A surface that mixes exposed hydrophobic side chains with charged ones poses a double problem: a binder has to cover the greasy groups without stranding the polar ones away from water or a hydrogen-bond partner. The SpoIIAA-like protein from Mariprofundus presented such a site, mostly helical, with phenylalanines and leucines lying beside glutamates. The binder was a nanobody. All structures and binding outcomes described here came from computation, and none was measured.

Target sequence: MPIQNSVDTNERIVYSTCVGKMSKEDFIEYVKEIWSHGDYYGFNELFDVTRGDWSEFNFSYLIEVAKNAAMLRTIDPESKLAWVVLEGKQRELTEFYKSVKLLTQGNRSRSLEAFYSKGDAMRWLRKK

Starting nanobody: EVQLVESGGGLVQAGGSLRLSCVASGIILSYFYTAWYRQPPGNERDWVATISRYGNDTADSVKGRFTVSRDNAKNTLYLQMNSLEPEDTATYYCWDSKYQIWGQGTLVTVSS

The predicted pose of the binder on its target:
Amino acid sequence: MPIQNSVDTNERIVYSTCVGKMSKEDFIEYVKEIWSHGDYYGFNELFDVTRGDWSEFNFSYLIEVAKNAAMLRTIDPESKLAWVVLEGKQRELTEFYKSVKLLTQGNRSRSLEAFYSKGDAMRWLRKK
Amino acid sequence: EVQLVESGGGLVQAGGSLRLSCVASGIILSYFYTAWYRQPPGNERDWVATISRYGNDTADSVKGRFTVSRDNAKNTLYLQMNSLEPEDTATYYCWDSKYQIWGQGTLVTVSS
């Protein structure tokens, strides 16, 4: 599992970090393990993908990930998801994923935004 | 003024082929990504194909049958559709990610 996480219950934020090769199956399994139980309903998430290897991760994989996440009613659609990314493929995949969530799920999925720094991501997550 | 115009739709027998075009004006098609979506009658829009600088991909339901391509000199996105089946019947839309705009759509009807 290339995704590690920690939880700040005071700020209600899940911190996720990807290091190493990311497969479709690993991403789906992460979503199930952390988000299927409802323990973090209403929590925001900061997901740092900058150290992940997404080179084999295709557009069609993001369609499937989005479908699996939408089946979960344990993720608060009012919560925020911030991805910290490198310029290039990571940014492009993130913008595609954001579009898929918006165009196929609408208000049933949480807001996703991409950032080049953790500081900017945290600032956005803390906005009311 | 920014516009995407799809064309090439029509009525075709199952097993046939069509090539759809999406001509952009007032913008240069994005190096970010450009995509085809389709909306079957009475259903939501579904993703069909995407092309970008980093490669292209198609939905599993059309993989091996549809091919997306782009001609930057003509500012045109293409969708080559082969081995068409009745479930491919839909209005096909072009999407540009940079300006987040849709075309008007082109109807494809596949009869048995």

Residues were numbered sequentially along each chain, without an antibody scheme. In the starting model, CDR1 placed Phe32 against target Glu95, and Tyr33 against target Glu92, Phe96 and Ser99. CDR2 met the target around Phe59, Ser60 and Glu92. From the framework, Trp47 covered target Phe59, Ser60, Ile63 and Phe96, while Tyr37 and Trp102 touched target Leu103. This design was the first lead, and each mutant was built on the current lead and compared with it.

The first mutant combined F32H in CDR1 with Y54F in CDR2, and the modelled interaction became much weaker. Binder Phe32 had rested on target Glu95, and binder Tyr54 on target Gly88, Lys89 and Glu92. One ring became more polar and the other lost its hydroxyl, but no reliable complex emerged to show which mattered.

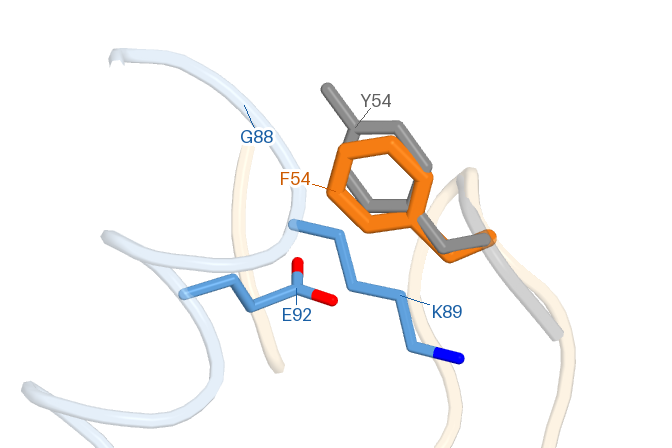
Y54F, overlaid on the earlier pose near target Gly88, Lys89 and Glu92, with the old side chain gray, the new one orange and target residues blue. These views use one predicted model apiece and draw its polar contacts as dashes; only those that persist from model to model count as bonds in the text.

Y33L with Y54N gave a predicted loss. Binder Leu33 still touched target Glu92 and Phe96 and reached Phe59, but could not make tyrosine's hydrogen bond to Ser99. Binder Asn54 hydrogen-bonded to target Glu92 while giving up Gly88. In the framework, Tyr37 picked up target Ser99 and Arg45 met target Leu103, but Trp47 left target Phe59. The new contacts apparently did not compensate for the lost aromatic packing.

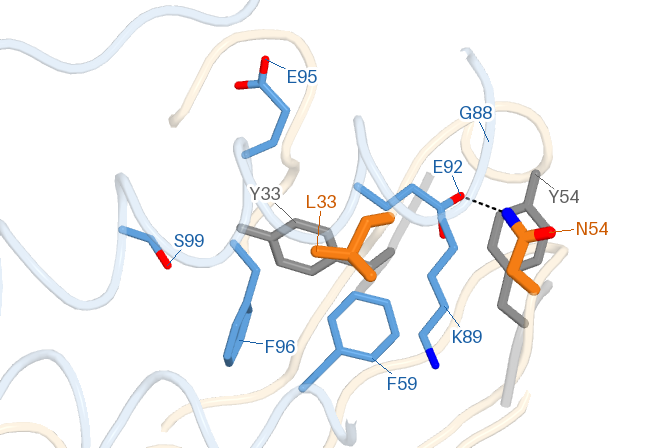
Y33L and Y54N, with target Phe59, Lys89, Glu92, Phe96 and Ser99.

Y54W, alone, produced a large predicted loss. The nanobody could no longer be placed with confidence. Tryptophan is bulkier than tyrosine and lacks its hydroxyl, so aromatic character by itself seemed insufficient beside target Gly88, Lys89 and Glu92.

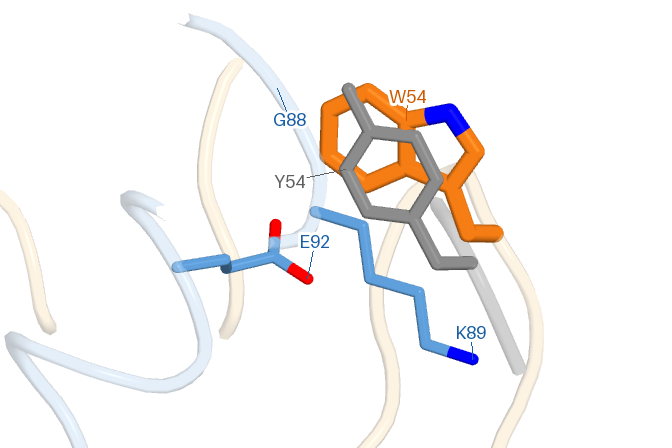
Y54W beside target Gly88, Lys89 and Glu92.

With T50Y and S52G, both in CDR2, the modelled interaction weakened sharply. Binder Thr50 had touched target Phe59, and binder Ser52 had hydrogen-bonded to target Glu92. The pair added a large ring and removed a hydrogen-bond donor, and without a dependable structure their effects could not be separated.

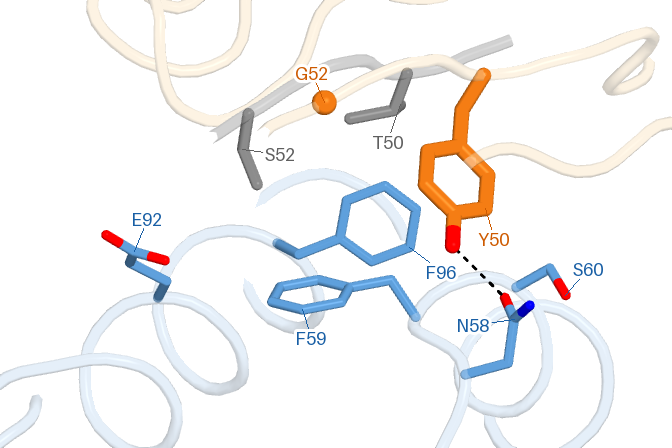
T50Y and S52G, with target Phe59, Glu92 and Phe96.

F32I with T50V brought a large predicted loss. Isoleucine replaced the flat ring on target Glu95, and valine put a methyl in place of threonine's hydroxyl near target Phe59. The binding geometry was left uncertain, so the contacts offered no explanation.

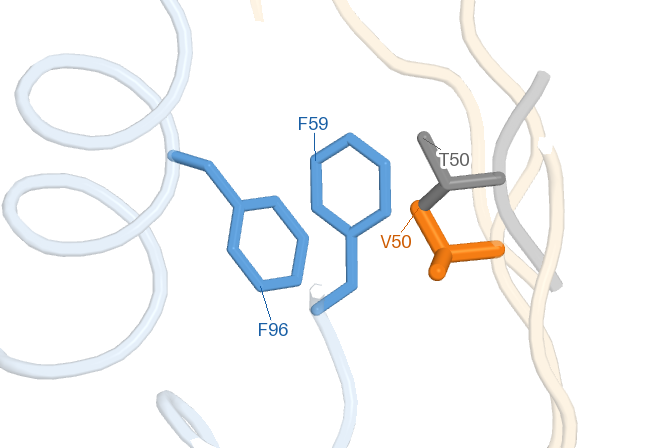
T50V near target Phe59 and Phe96.

T50F made the modelled interaction far weaker. A ring beside target Phe59 might have offered aromatic stacking, yet no convincing complex formed. The space occupied by binder Thr50 was probably too small for it, which could also have applied to the earlier tyrosine.

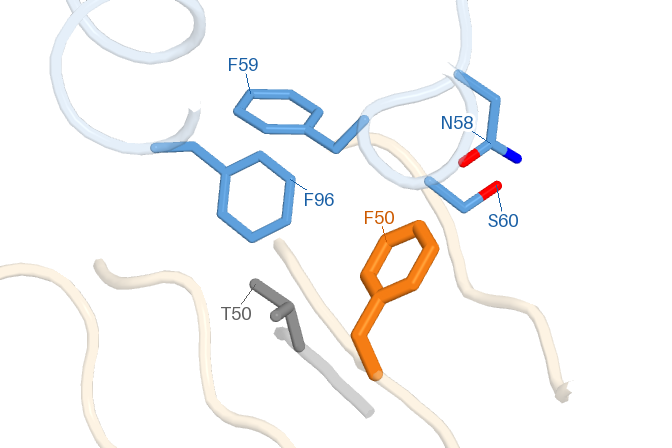
T50F among target Asn58, Phe59, Ser60 and Phe96.

G55M, in CDR2, left the modelled interaction essentially unchanged. Binder Gly55 had only grazed target Phe59, whereas methionine lay against target Asn58, Phe59, Lys89 and Leu93. Binder Asn56 and Asp57 also gained contact with target Asn58. The cost of ordering a flexible side chain may have offset the extra packing, and the starting design remained the current lead.

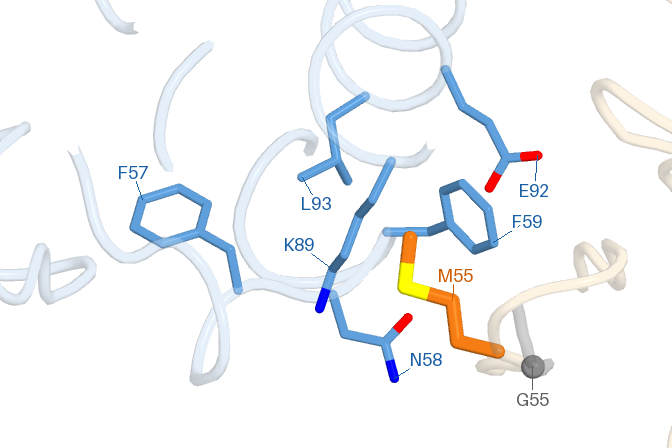
G55M with target Asn58, Phe59, Lys89 and Leu93.

G55Q gave a predicted gain and became the current lead. Glutamine settled against target Phe59, and binder Asp57 gained contact with target Asn58. Its methylenes could plausibly cover the ring while its amide stayed solvated. Methionine had touched more of the target, however, so contacts alone did not explain the preference.

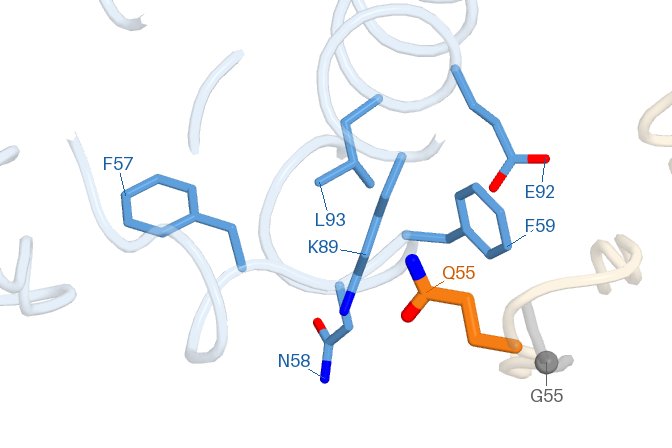
G55Q with target Asn58, Phe59, Lys89 and Leu93.

S52T and Y54K together weakened the modelled interaction greatly. Threonine retained a hydroxyl that could have served target Glu92, and lysine offered that glutamate an opposite charge, but no trustworthy arrangement resulted. Added branching, the missing ring or repulsion from target Lys89 could each have contributed.

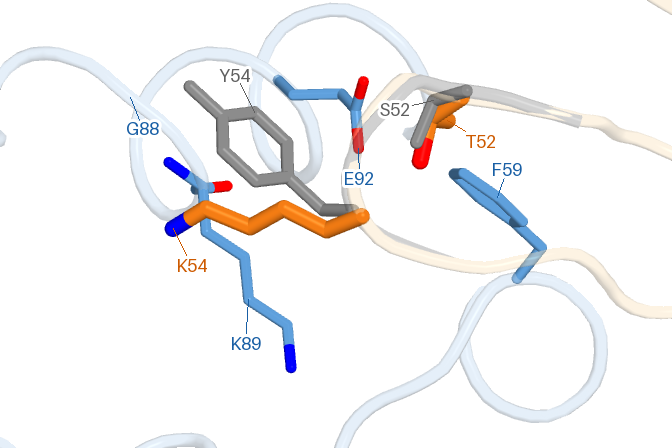
Y54K and S52T, overlaid on the earlier pose near target Phe59, Lys89 and Glu92.

Pairing T50V with Y54G led to a large predicted loss. In the current lead, binder Thr50 touched target Phe59 and Phe96. Valine removed its hydroxyl, while glycine removed the whole side chain that had covered target Gly88, Lys89 and Glu92. The mutant had no well-defined placement, and neither change could be blamed alone.

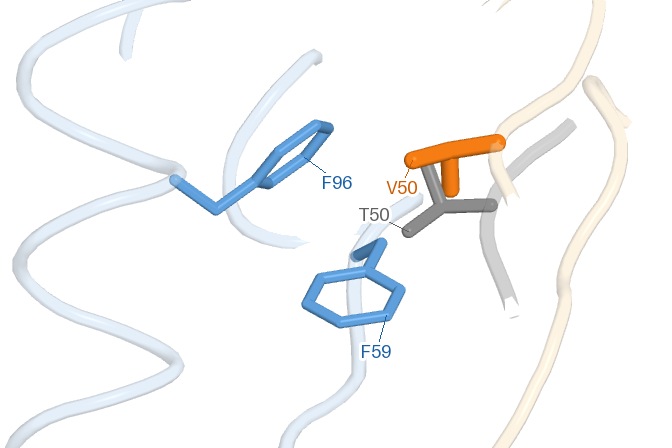
T50V beside target Phe59 and Phe96.

Q55G with the CDR3 change S97N made the modelled interaction much weaker. The reversion removed glutamine's packing on target Phe59, while binder Ser97 had made no consistent target contact. This mutant could not be positioned reliably although the starting design, also with Gly55, could. That suggested a cost from Asn97, perhaps through loop shape.

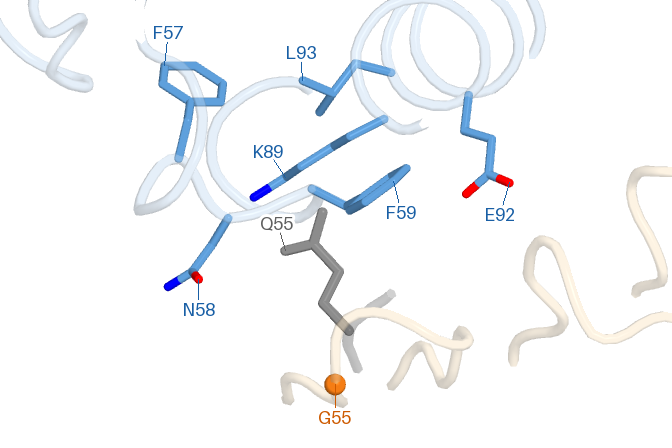
Q55G near target Asn58, Phe59 and Leu93.

Q55H with D57K resulted in a heavy predicted loss. Binder Gln55 had rested on target Phe59, and binder Asp57 had hydrogen-bonded to both the backbone and side chain of target Ser60. Lysine cannot accept such bonds, a plausible cause, although the accompanying histidine and the lack of a credible complex left the question open.

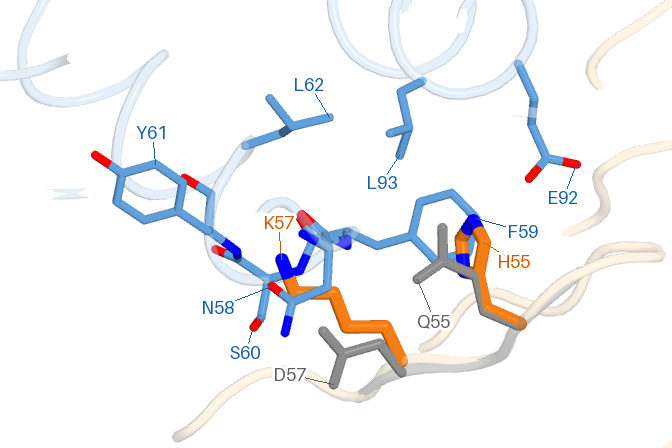
Q55H and D57K, overlaid on the earlier pose near target Asn58, Phe59 and Ser60.

Y33F strengthened the modelled interaction and was carried forward alongside G55Q. Binder Tyr33 had hydrogen-bonded to target Ser99 and the backbone of Glu95. Phenylalanine gave up those bonds and the contact with target Glu92, but stayed against Glu95 and Phe96. Binder Asp57 also slipped off target Asn58. A hydroxyl must shed water to enter an interface, and here its bonds may not have repaid that cost.

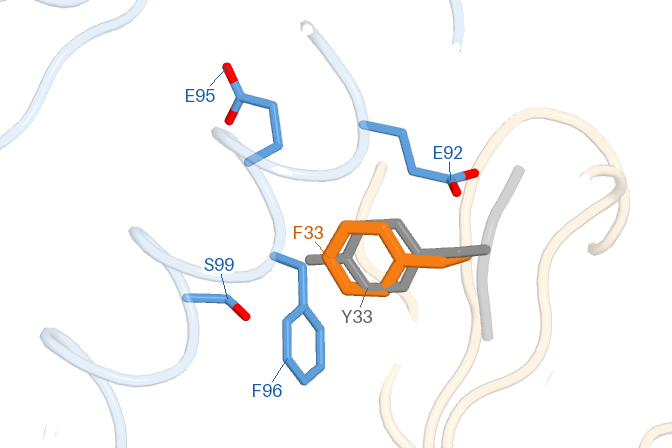
Y33F with target Glu92, Glu95, Phe96 and Ser99.

I28T and F32L, both in CDR1, made no appreciable predicted difference and were not kept. Binder position 28 had no persistent target contact before or after. Binder Leu32 lost the ring's contact with target Glu95, while binder Asp57 regained target Asn58. The packing at binder position 32 therefore seemed a modest contributor.

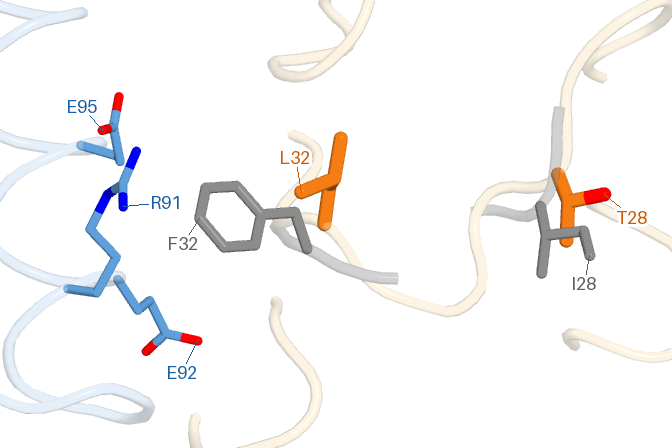
F32L and I28T, with target Arg91, Glu92 and Glu95.

L29K in CDR1 with S52G in CDR2 yielded a predicted gain, and both entered the current lead. Binder position 29 stayed out of steady contact. Glycine lost serine's hydrogen bond to target Glu92, but the backbones of binder Arg53 and Tyr54 now bonded to that glutamate, and binder Phe33 reached target Ser99. Removing the side chain may have let the carboxylate nestle against the loop, although neither change was tested alone. In that light, the earlier loss with T50Y and S52G more likely reflected the bulky tyrosine.

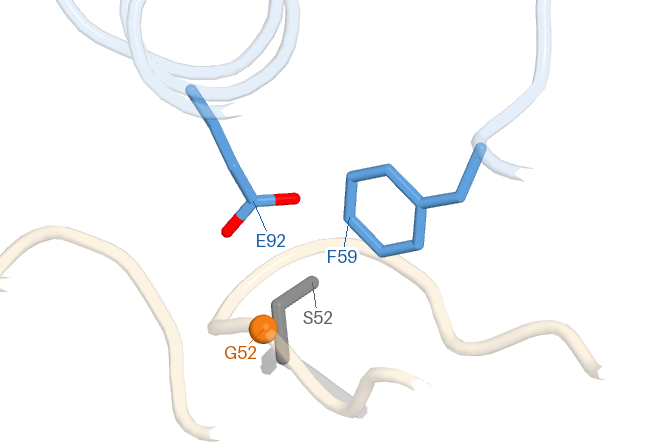
S52G near target Phe59 and Glu92.

After F33H, the modelled interaction was weaker. Histidine kept target Glu95 and Phe96, added Phe59 and hydrogen-bonded to the backbone of Glu92. It no longer touched target Ser99, however, and binder Trp47 lost target Phe96. As with tyrosine, a polar ring seemed less suited to this spot than a plain phenyl ring.

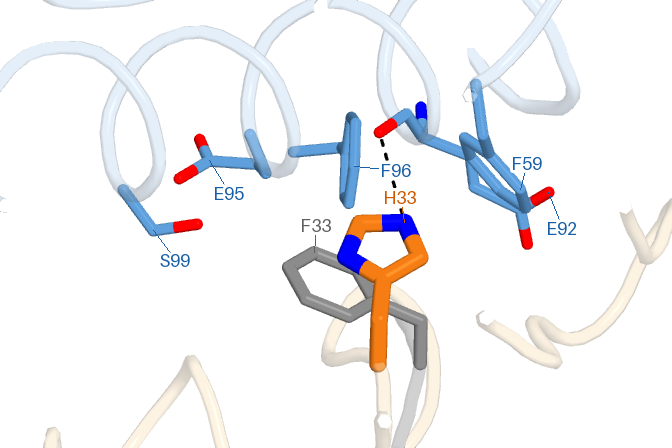
F33H among target Phe59, Glu92, Glu95, Phe96 and Ser99.

F32D with Y54D caused a large predicted loss. Binder Asp32 abandoned the ring's contacts with target Arg91 and Glu95. Binder Asp54 kept its backbone bond to target Glu92 but brought a negative charge close to it, and packed only against target Lys89. Although binder Gln55 gained a bond to target Glu92, binder Asp57 lost one to target Ser60 and binder Trp95 left target Ser99. Repulsion and reduced packing probably acted together.

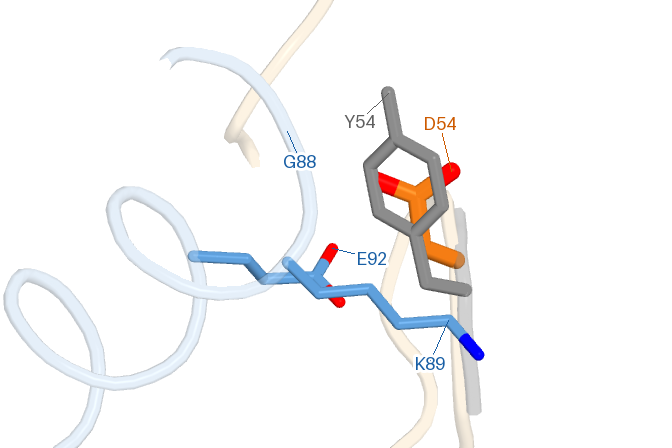
Y54D beside target Gly88, Lys89 and Glu92.

R53N, in CDR2, was neutral for the modelled interaction and was not retained. The bond from binder position 53 to target Glu92 persisted, presumably because it came from the backbone, which asparagine supplied equally well. A new bond from binder Asp57 to the backbone of target Phe59 brought no evident benefit.

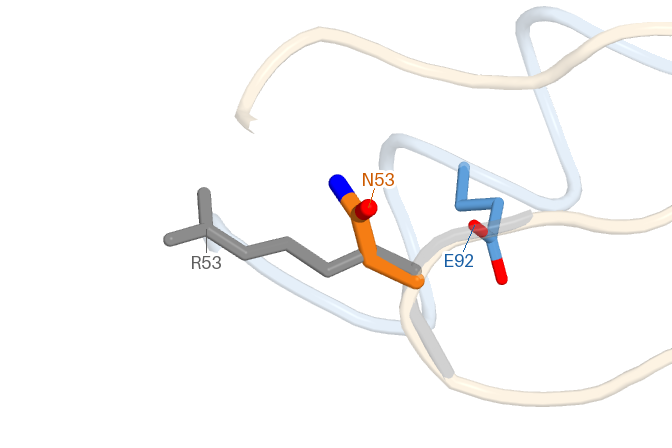
R53N with target Glu92.

Q100K, in CDR3, gave neither a predicted gain nor a loss, and the current lead stood. Neither side chain made lasting contact with the target, so the added charge apparently had nothing to act on.

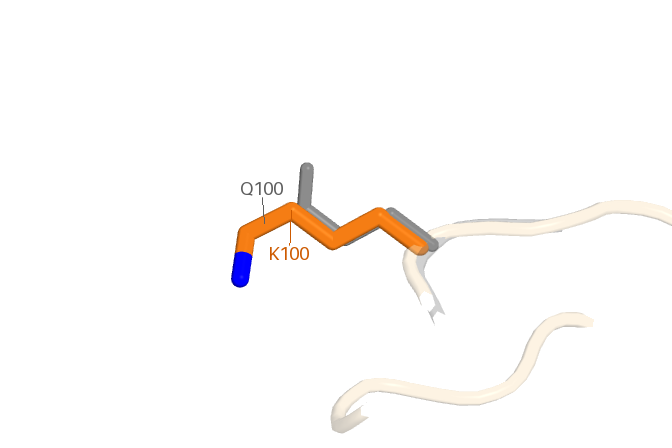
Q100K, with no target residue near enough to be drawn.

The best design overall carried L29K, Y33F, S52G and G55Q. Its modelled interaction was much stronger than that of the starting nanobody, and its interface was predicted with confidence.

Final nanobody: EVQLVESGGGLVQAGGSLRLSCVASGIIKSYFFTAWYRQPPGNERDWVATIGRYQNDTADSVKGRFTVSRDNAKNTLYLQMNSLEPEDTATYYCWDSKYQIWGQGTLVTVSS

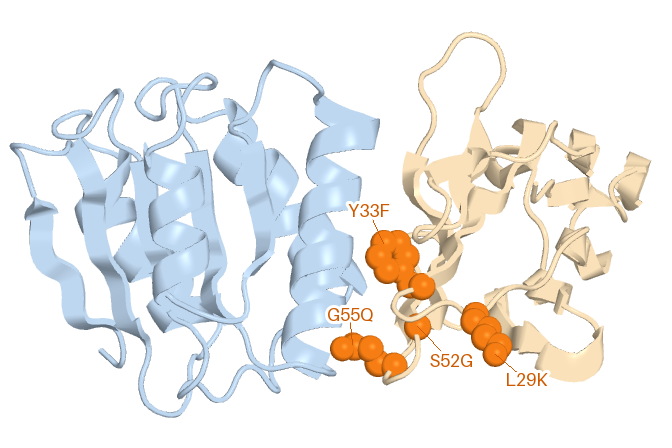
The whole final complex, with the target pale blue, the binder pale orange and side chains that differ from the start as orange spheres.

The predictions favored a binder that covered the target's Phe59, Phe96 and Leu103 largely with aromatic side chains. Phenylalanine served best at binder position 33, supported by binder Tyr37, Trp47, Trp95 and Trp102, which were never varied. Around target Phe59 and Ser60, the preferred binder had a small threonine at 50, glutamine at 55 and a hydrogen-bond-accepting aspartate at 57. Target Glu92 was best met by the CDR2 backbone, with glycine at 52 (which arrived together with Lys29) and Tyr54 lying across target Gly88, Lys89 and Glu92. The predictions disfavored large rings at binder position 50, polar rings at 33 and paired acidic changes facing the target's glutamates, and every mutant that replaced binder Tyr54, alone or with another change, showed a predicted loss.